# Swapping residues on a minibinder for a halobacterial acetyltransferase

The target is an acetyltransferase from Halobacteria: MVRAYEPSDAEDLWTLKRAFERGLGAGTGNEEKEAVYEAKLDESYREEYLDWVGRCITEDRRSVQVGERDDELVGYVFVLPESLAYIWDAAVLNEVYVDPAYRGTDLGDALMEGALAYARDMDLPLDRMVLDVDRENDRAQAFYERWGFEHWGEMVGRDL

The starting minibinder: SMKERVREFLEEFDKETMRLIAEAIRRRIEEEGAEVLGGAAYYFNGYLTVYVYYRDPDGEERLMKLELNEEEVEALLKEGLEMR

Predicted complex (target, then binder):
Amino acid sequence: MVRAYEPSDAEDLWTLKRAFERGLGAGTGNEEKEAVYEAKLDESYREEYLDWVGRCITEDRRSVQVGERDDELVGYVFVLPESLAYIWDAAVLNEVYVDPAYRGTDLGDALMEGALAYARDMDLPLDRMVLDVDRENDRAQAFYERWGFEHWGEMVGRDL
Amino acid sequence: SMKERVREFLEEFDKETMRLIAEAIRRRIEEEGAEVLGGAAYYFNGYLTVYVYYRDPDGEERLMKLELNEEEVEALLKEGLEMR
Repeated sequence: MVRAYEPSDAEDLWTLKRAFERGLGAGTGNEEKEAVYEAKLDESYREEYLDWVGRCITEDRRSVQVGERDDELVGYVFVLPESLAYIWDAAVLNEVYVDPAYRGTDLGDALMEGALAYARDMDLPLDRMVLDVDRENDRAQAFYERWGFEHWGEMVGRDL
Repeated sequence: SMKERVREFLEEFDKETMRLIAEAIRRRIEEEGAEVLGGAAYYFNGYLTVYVYYRDPDGEERLMKLELNEEEVEALLKEGLEMR
């Protein structure tokens, strides 16, 4: 079952967020990079993240939606609300995560349907949703391709 | 003060102030021969994150991700104000 996130879900959401971030670090195949991702997930970061999520759902409850199985949260999706982001053209899918035990079920599709429904209601200049996905994350890319996402340019990075 | 204005912007995320910052970013990118196609911005965890989708001078579409601290936001806002 997919439903809107509630503040009482904060501890469970944080567990999923840590798993999301850990998957990003692990996807690089670099232990030093994994340690950097883990190190940023301190208590100060947790408090700011959950506060940010709280502001987003106050703006629109559909901004964060959670997947629930057997009274456990096992996935979530986070779409940036228009009022808390300056968006030129398209909705932004900020984060999506499904517990590995529930991948290959309908949960990921249900989360994506919830995100797309919210994005369609935003009435943005382009009828489009964008996301940032690591090129090395083949499973995530296959999931997005199944949902009709297409590569839109090359992502480049630089050190600050 | 400009520092105070930046802090107020980051706390309230004033969209007119963000427009000025976005115009400064667009100018810098387009001065190098690229074309800005779109983007988004949000504030989280001490940084203004700005995604910029652009076409480079060779015609290739690219995505740039900027993570801007308070000083960098201030510089861009000053630049945006000078353009008006």

All structures and binding changes here are computed, and none was checked by experiment.

Round 1. R19Q replaced an arginine in the binder's second helix that rested against the target's Y86. Scored against the target, the variant showed essentially no change in predicted affinity, so the starting design stayed the baseline. The glutamine only grazed Y86, while the binder's Y53 and M64 picked up contacts with target V130 and R158. The arginine's packing seems to have been dispensable.

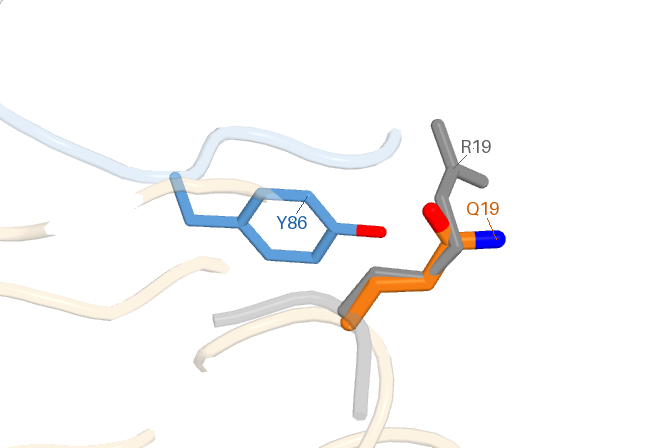
R19Q beside target Y86, with the old side chain in gray, the new one in orange and the target in blue. Throughout, dashed lines are the polar contacts of just the one model drawn; the text counts only contacts that most of the models share.

Round 2. F13M/K15F changed a loop phenylalanine that lay against target L84, A85 and Y86, and a second-helix lysine that touched target S83 and hydrogen-bonded to the backbone of E82. The computed verdict was reduced binding, and the pair was dropped. The variant could not be placed reliably on the target. Losing the ring or the lysine's hydrogen bond might have mattered, but the swaps were not separated.

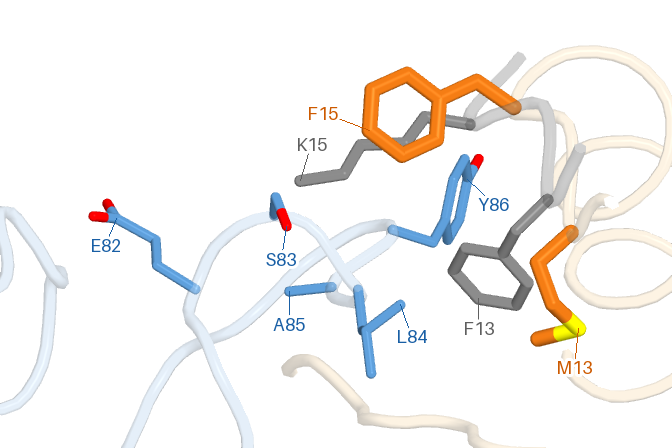
F13M/K15F and the target stretch from E82 to Y86.

Round 3. K15S/G39M shortened that same lysine and added a side chain to a first-strand glycine whose backbone paired with target W88. Predicted binding afterward was about the same, and neither swap was kept. S15 just brushed the target's Y86, while M39 leaned on I87 and made a backbone hydrogen bond to D89. The binder's Y51 and Y53 gained hydrophobic contacts, and its F13 lost Y86. Gains and losses may have cancelled, though K15 evidently was not essential.

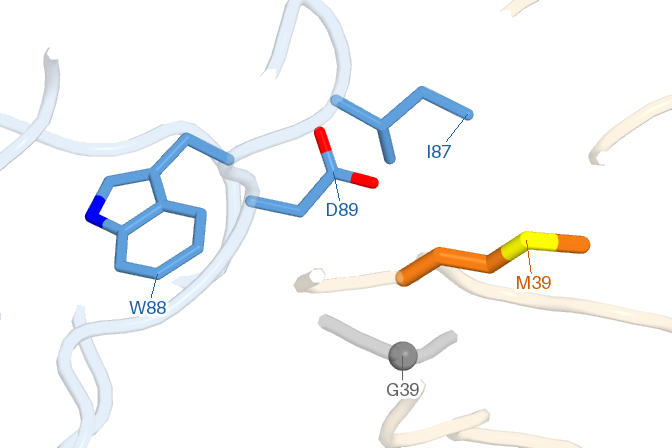
G39M with target I87, W88 and D89.

Round 4. V50L enlarged a second-strand valine that only skimmed target W88. The short version: likely no change in binding, and no new baseline. The leucine found no lasting contact with the target. Elsewhere, binder Y42 hydrogen-bonded to target N94, and binder Y51 and Y53 reached V92 and V130, without apparent benefit. Position 50 probably sits too far toward the margin for this swap to matter.

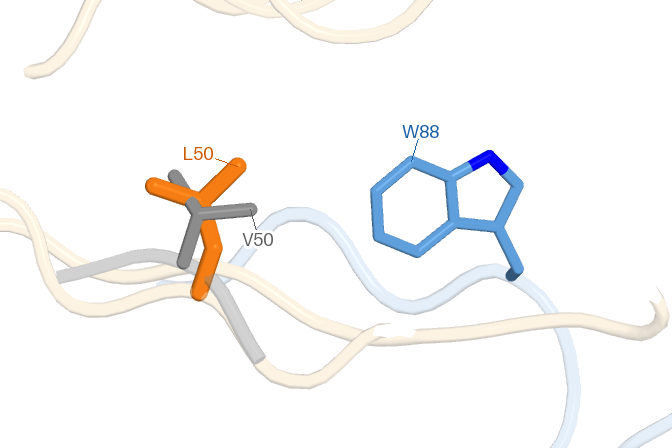
V50L near target W88.

Round 5. M18H/G38L altered a second-helix methionine that sat against target Y86 and a first-strand glycine that had only glancing contact with target W88 and D89. Against the target, this variant showed a predicted loss in affinity and was set aside. No dependable bound structure emerged. Histidine is more polar and less pliable than methionine, and leucine needs room that glycine does not, so either could have been responsible.

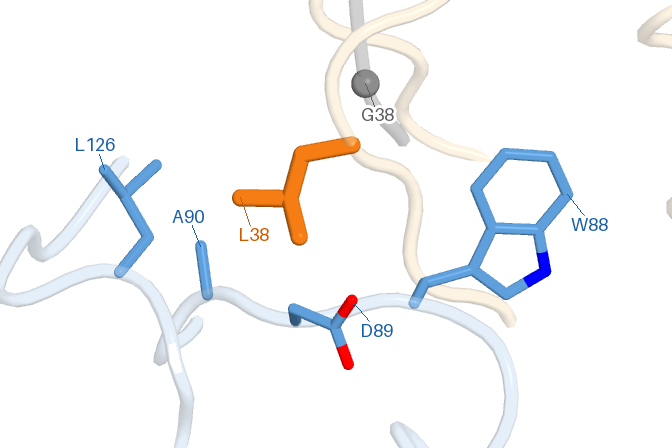
G38L among target W88, D89, A90 and L126.

Round 6. A41L lengthened a first-strand alanine whose backbone hydrogen-bonded to the backbone of target Y86. The modelled verdict was roughly unchanged binding, so alanine stayed. Leucine preserved the hydrogen bond and added side-chain contact with Y86. This suggests that the position contributes mainly through its backbone, which the two residues offer equally well.

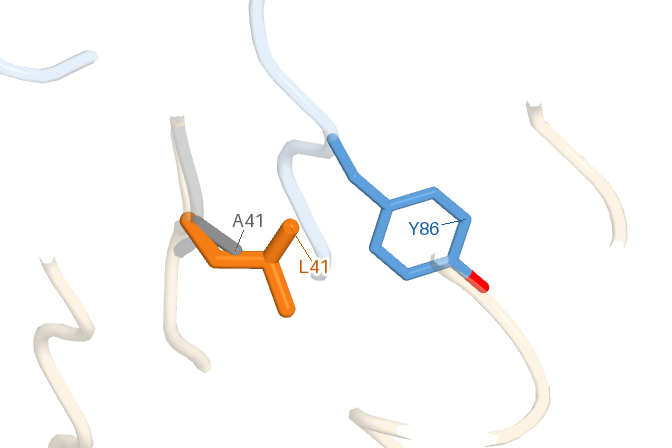
A41L next to target Y86.

Round 7. A41P put proline at the same site, where the alanine's backbone paired with target Y86. Binding after this swap was predicted to be weaker, and it was not kept. The binder's placement became uncertain. Proline has no amide hydrogen to donate and fits poorly in a regular strand, which would explain why a position that accepted leucine did not accept it.

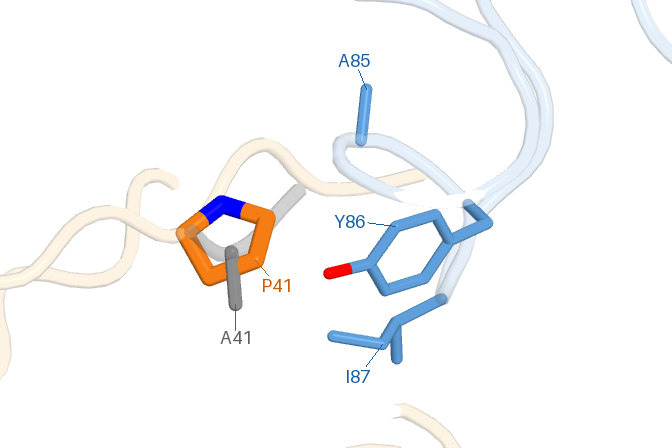
A41P with target A85, Y86 and I87.

Round 8. F13G/A40S/N45H changed three binder residues. F13 had covered target L84, A85 and Y86, and A40 in the first strand had touched I87. N45, in the loop after that strand, had rested on target Y45 and made a backbone hydrogen bond to E48. In short, much better binding was likely, and this became the baseline. S40 lay against the target's W88 and hydrogen-bonded to the backbone of A90. H45 kept the asparagine's contacts and added packing and a further hydrogen bond with E48. G13 hardly reached Y86, but binder F9 and L10 now engaged it, binder A22 let go of it, and binder M18 reached I87. Removing the ring may have let the binder settle differently while the new polar groups secured it, though no single swap can take the credit.

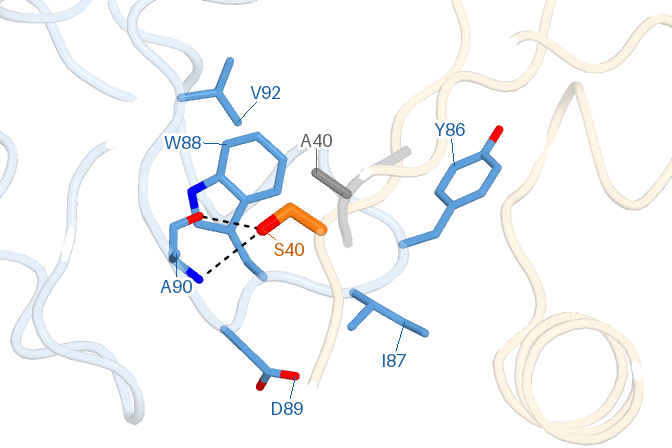
A40S with target residues Y86 through A90, and V92.

Round 9. R28L replaced a second-helix arginine that had no regular partner on the target. The variant was computed to lose affinity, and the baseline held. The leucine made only faint contact with target R158. The contacts do not explain the loss, although a charged residue may simply suit this part of the helix better.

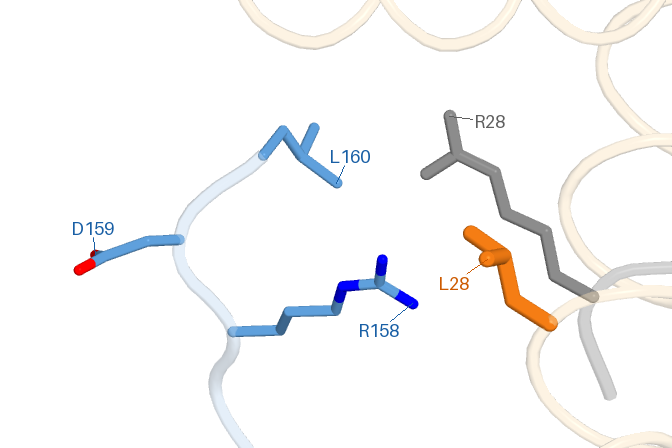
R28L near target R158, D159 and L160.

Round 10. F44K swapped out the first-strand phenylalanine that nestled against Y45, E48, Y49 and W52 on a target helix. The predicted verdict was sharply reduced binding, and the swap was discarded. The complex could no longer be modelled with confidence. Lysine might in principle pair with E48, but the patch is mostly aromatic, and a thin, charged chain is probably a poor substitute for a flat hydrophobic ring.

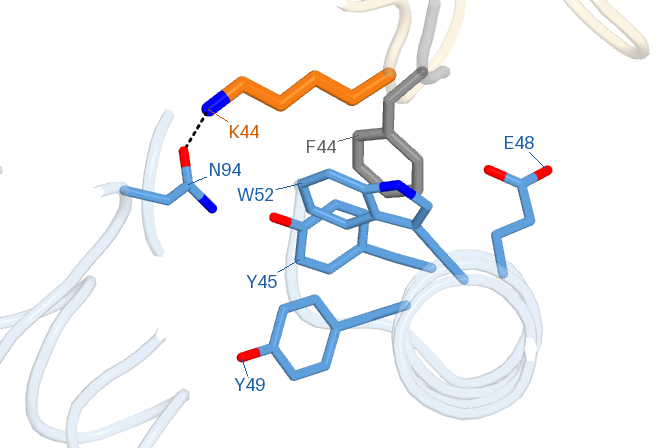
F44K facing target Y45, E48, Y49, W52 and N94.

Round 11. L10Q/H45L changed a first-helix leucine with a backbone hydrogen bond to target Y86, along with the histidine that touched target Y45 and hydrogen-bonded to E48. Binding was expected to be far weaker, so both were left behind. There was no trustworthy bound arrangement to inspect. Leucine's side chain cannot hydrogen-bond to E48, and glutamine might unsettle the first helix's packing, but their effects cannot be told apart.

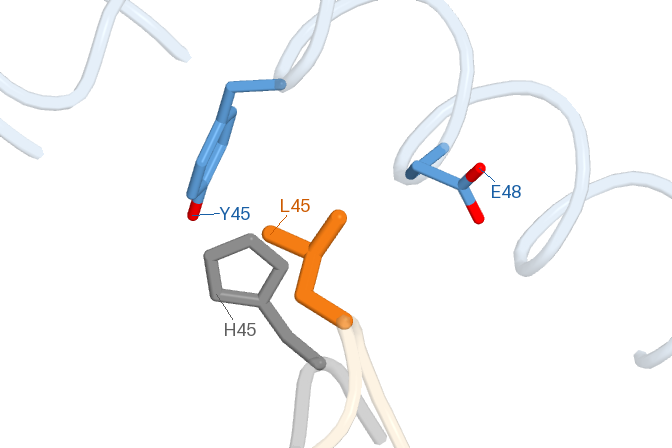
H45L beside target Y45 and E48.

Round 12. R28Y/K65F revisited the arginine with no steady target contact and replaced a third-strand lysine that lay against target D132 and M155, forming a salt bridge with D132. The short version was likely much worse binding, with neither swap retained. Y28 found no stable partner. F65 still touched both target residues and gained backbone pairing with V156, but the salt bridge was gone. An uncharged ring beside an aspartate is a plausible cause, yet replacing R28 alone had also hurt, so the cost may be shared.

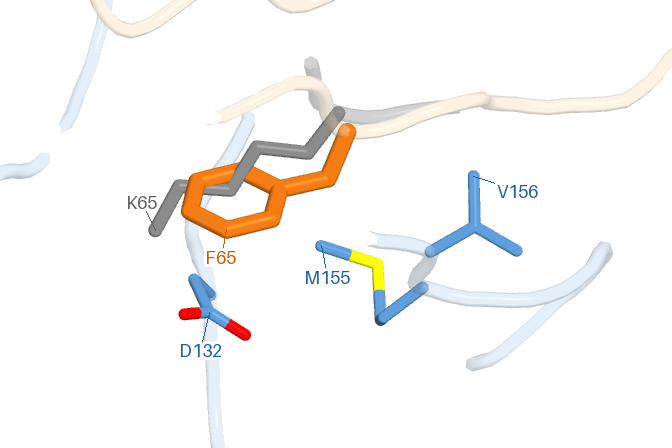
K65F with target D132, M155 and V156.

Round 13. E61P replaced a third-strand glutamate that formed a salt bridge with target R128. Scored against the target, it gave about the same predicted affinity, and glutamate stayed. Proline gave up the charge pairing and rested against target W152. Either the new packing made up the difference or this salt bridge was worth little.

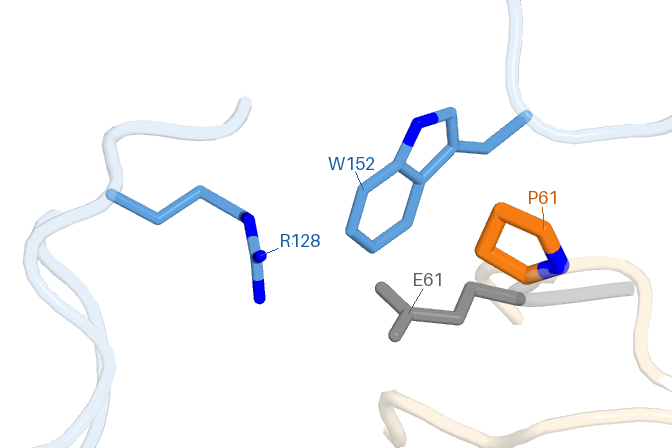
E61P with target R128 and W152.

Round 14. M18W/G39L enlarged the methionine that touched target Y86 and I87, and the glycine whose backbone now hydrogen-bonded to target D89. The computed verdict was reduced binding, and the baseline stood. W18 touched I87 but not Y86, and L39 kept a hydrogen bond to D89 but lost the backbone-to-backbone pairing. Binder L10 and Y43 also lost their hold on Y86. The added bulk at one or both sites may have pushed the binder off this target strand.

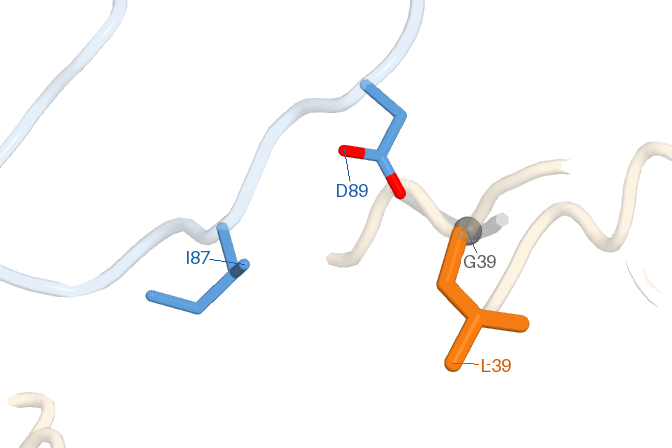
G39L next to target I87 and D89.

Round 15. G39M/F44W changed the same glycine, paired with target D89, and the phenylalanine set against target Y45, E48, Y49 and W52. Predicted binding was stronger, and both swaps entered the baseline. M39 preserved the backbone bonds to D89 and added packing on I87, while binder S40 gained a hydrogen bond to D89's backbone. W44 met the same target residues as before, presumably covering more of them with its larger ring. G39M had been part of a neutral pair in round 3, but on a different baseline, so the credit remains undivided.

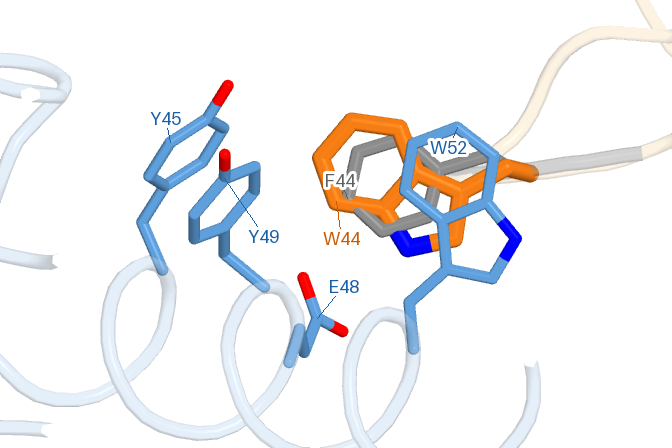
F44W against target Y45, E48, Y49 and W52.

Round 16. L37Y replaced a first-strand leucine that scarcely reached target L126. In brief, better binding was likely, and the swap was carried forward. The tyrosine settled against L126 and hydrogen-bonded to target R128, although binder S40 lost its recent bond to D89. Tyrosine seems well matched to this mixed surface, offering a ring to the leucine and a hydroxyl to the arginine.

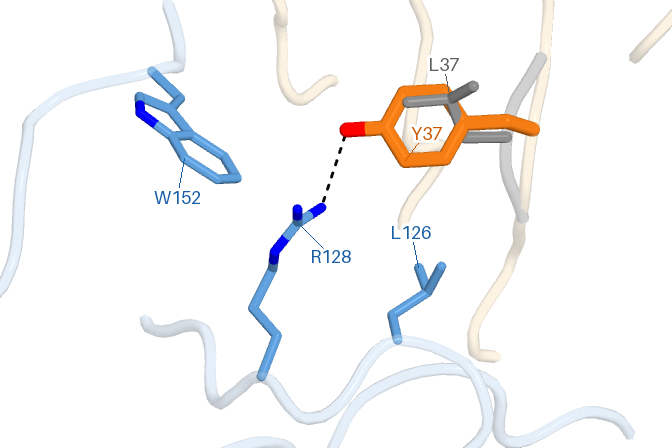
L37Y with target L126, R128 and W152.

Round 17. S40P/W44F/L63F changed the serine that touched target W88 and bonded to A90, the tryptophan on the target's aromatic helix, and a third-strand leucine. That leucine had contacted target V130 and W152 and paired with W152's backbone. The variant showed a large predicted loss in affinity and was dropped. No convincing complex was obtained. Phenylalanine had served at position 44 before, so suspicion falls more on proline disrupting the first strand or on crowding at 63, though neither was tested alone.

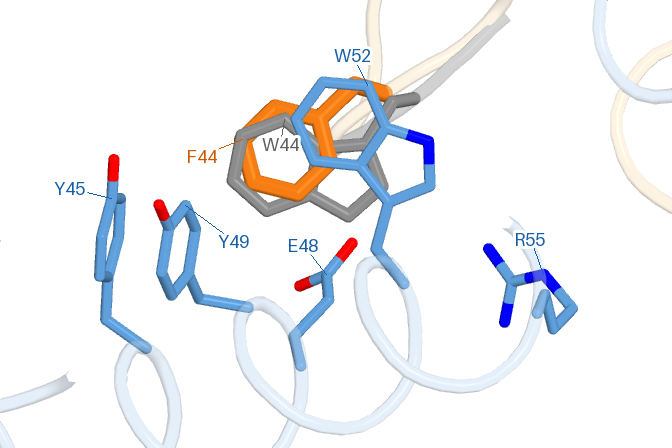
W44F with target Y45, E48, Y49, W52 and R55.

Round 18. M18F/I29V made two swaps in the second helix, at the methionine touching target Y86 and I87 and at an isoleucine with no lasting target contact. The modelled verdict was reduced binding, and neither was kept. F18 touched the same residues as methionine, and V29 stayed off the target. Binder S40, A41 and Y53 gained contacts, but M39 lost target I87. A rigid ring may have displaced M39, or the smaller valine may have loosened the binder's own packing.

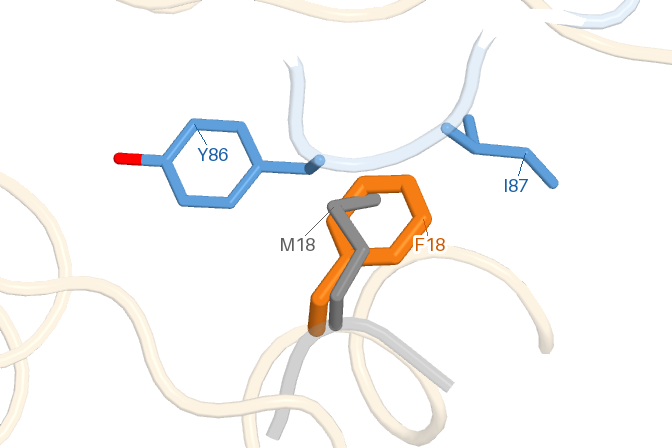
M18F beside target Y86 and I87.

The best design was the baseline from round 16, carrying F13G/L37Y/G39M/A40S/F44W/N45H. It was predicted to bind far better than the start, with a confidently modelled interface.

Its sequence: SMKERVREFLEEGDKETMRLIAEAIRRRIEEEGAEVYGMSAYYWHGYLTVYVYYRDPDGEERLMKLELNEEEVEALLKEGLEMR

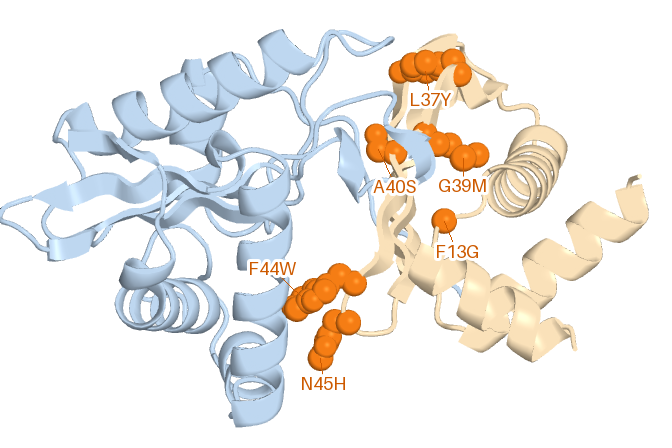
The final complex, with the target in pale blue, the binder in pale orange and the changed side chains as orange spheres.

For this target, the predictions favor a binder strand running along target residues 86 to 90. Binder positions 39 and 41 supply backbone hydrogen bonds, with methionine at 39 also covering I87, and alanine or leucine acceptable at 41. A small serine at 40 reaches the backbone of A90. The binder's F9, M18, Y43 and L48 gather around target Y86.

At one end of that strand, the models prefer an aromatic at binder position 44 against target Y45, Y49 and W52, and a hydrogen-bonding residue such as histidine at 45 for target E48. Binder Y42 adds contact with W52, L80 and W88. At the other end, tyrosine at 37 suits target L126 and R128, the only predicted gain traced to a single swap. Binder Y51, Y53 and L63 cover the hydrophobic surface around target V130, and K65 supplies a positive charge for D132.

The predictions argue against proline in the first strand, lysine at 44 and leucine in place of R28. More tentatively, since these came only in combinations, they disfavor rings at 18, leucine at 38, 39 or 45, and phenylalanine at 63 or 65.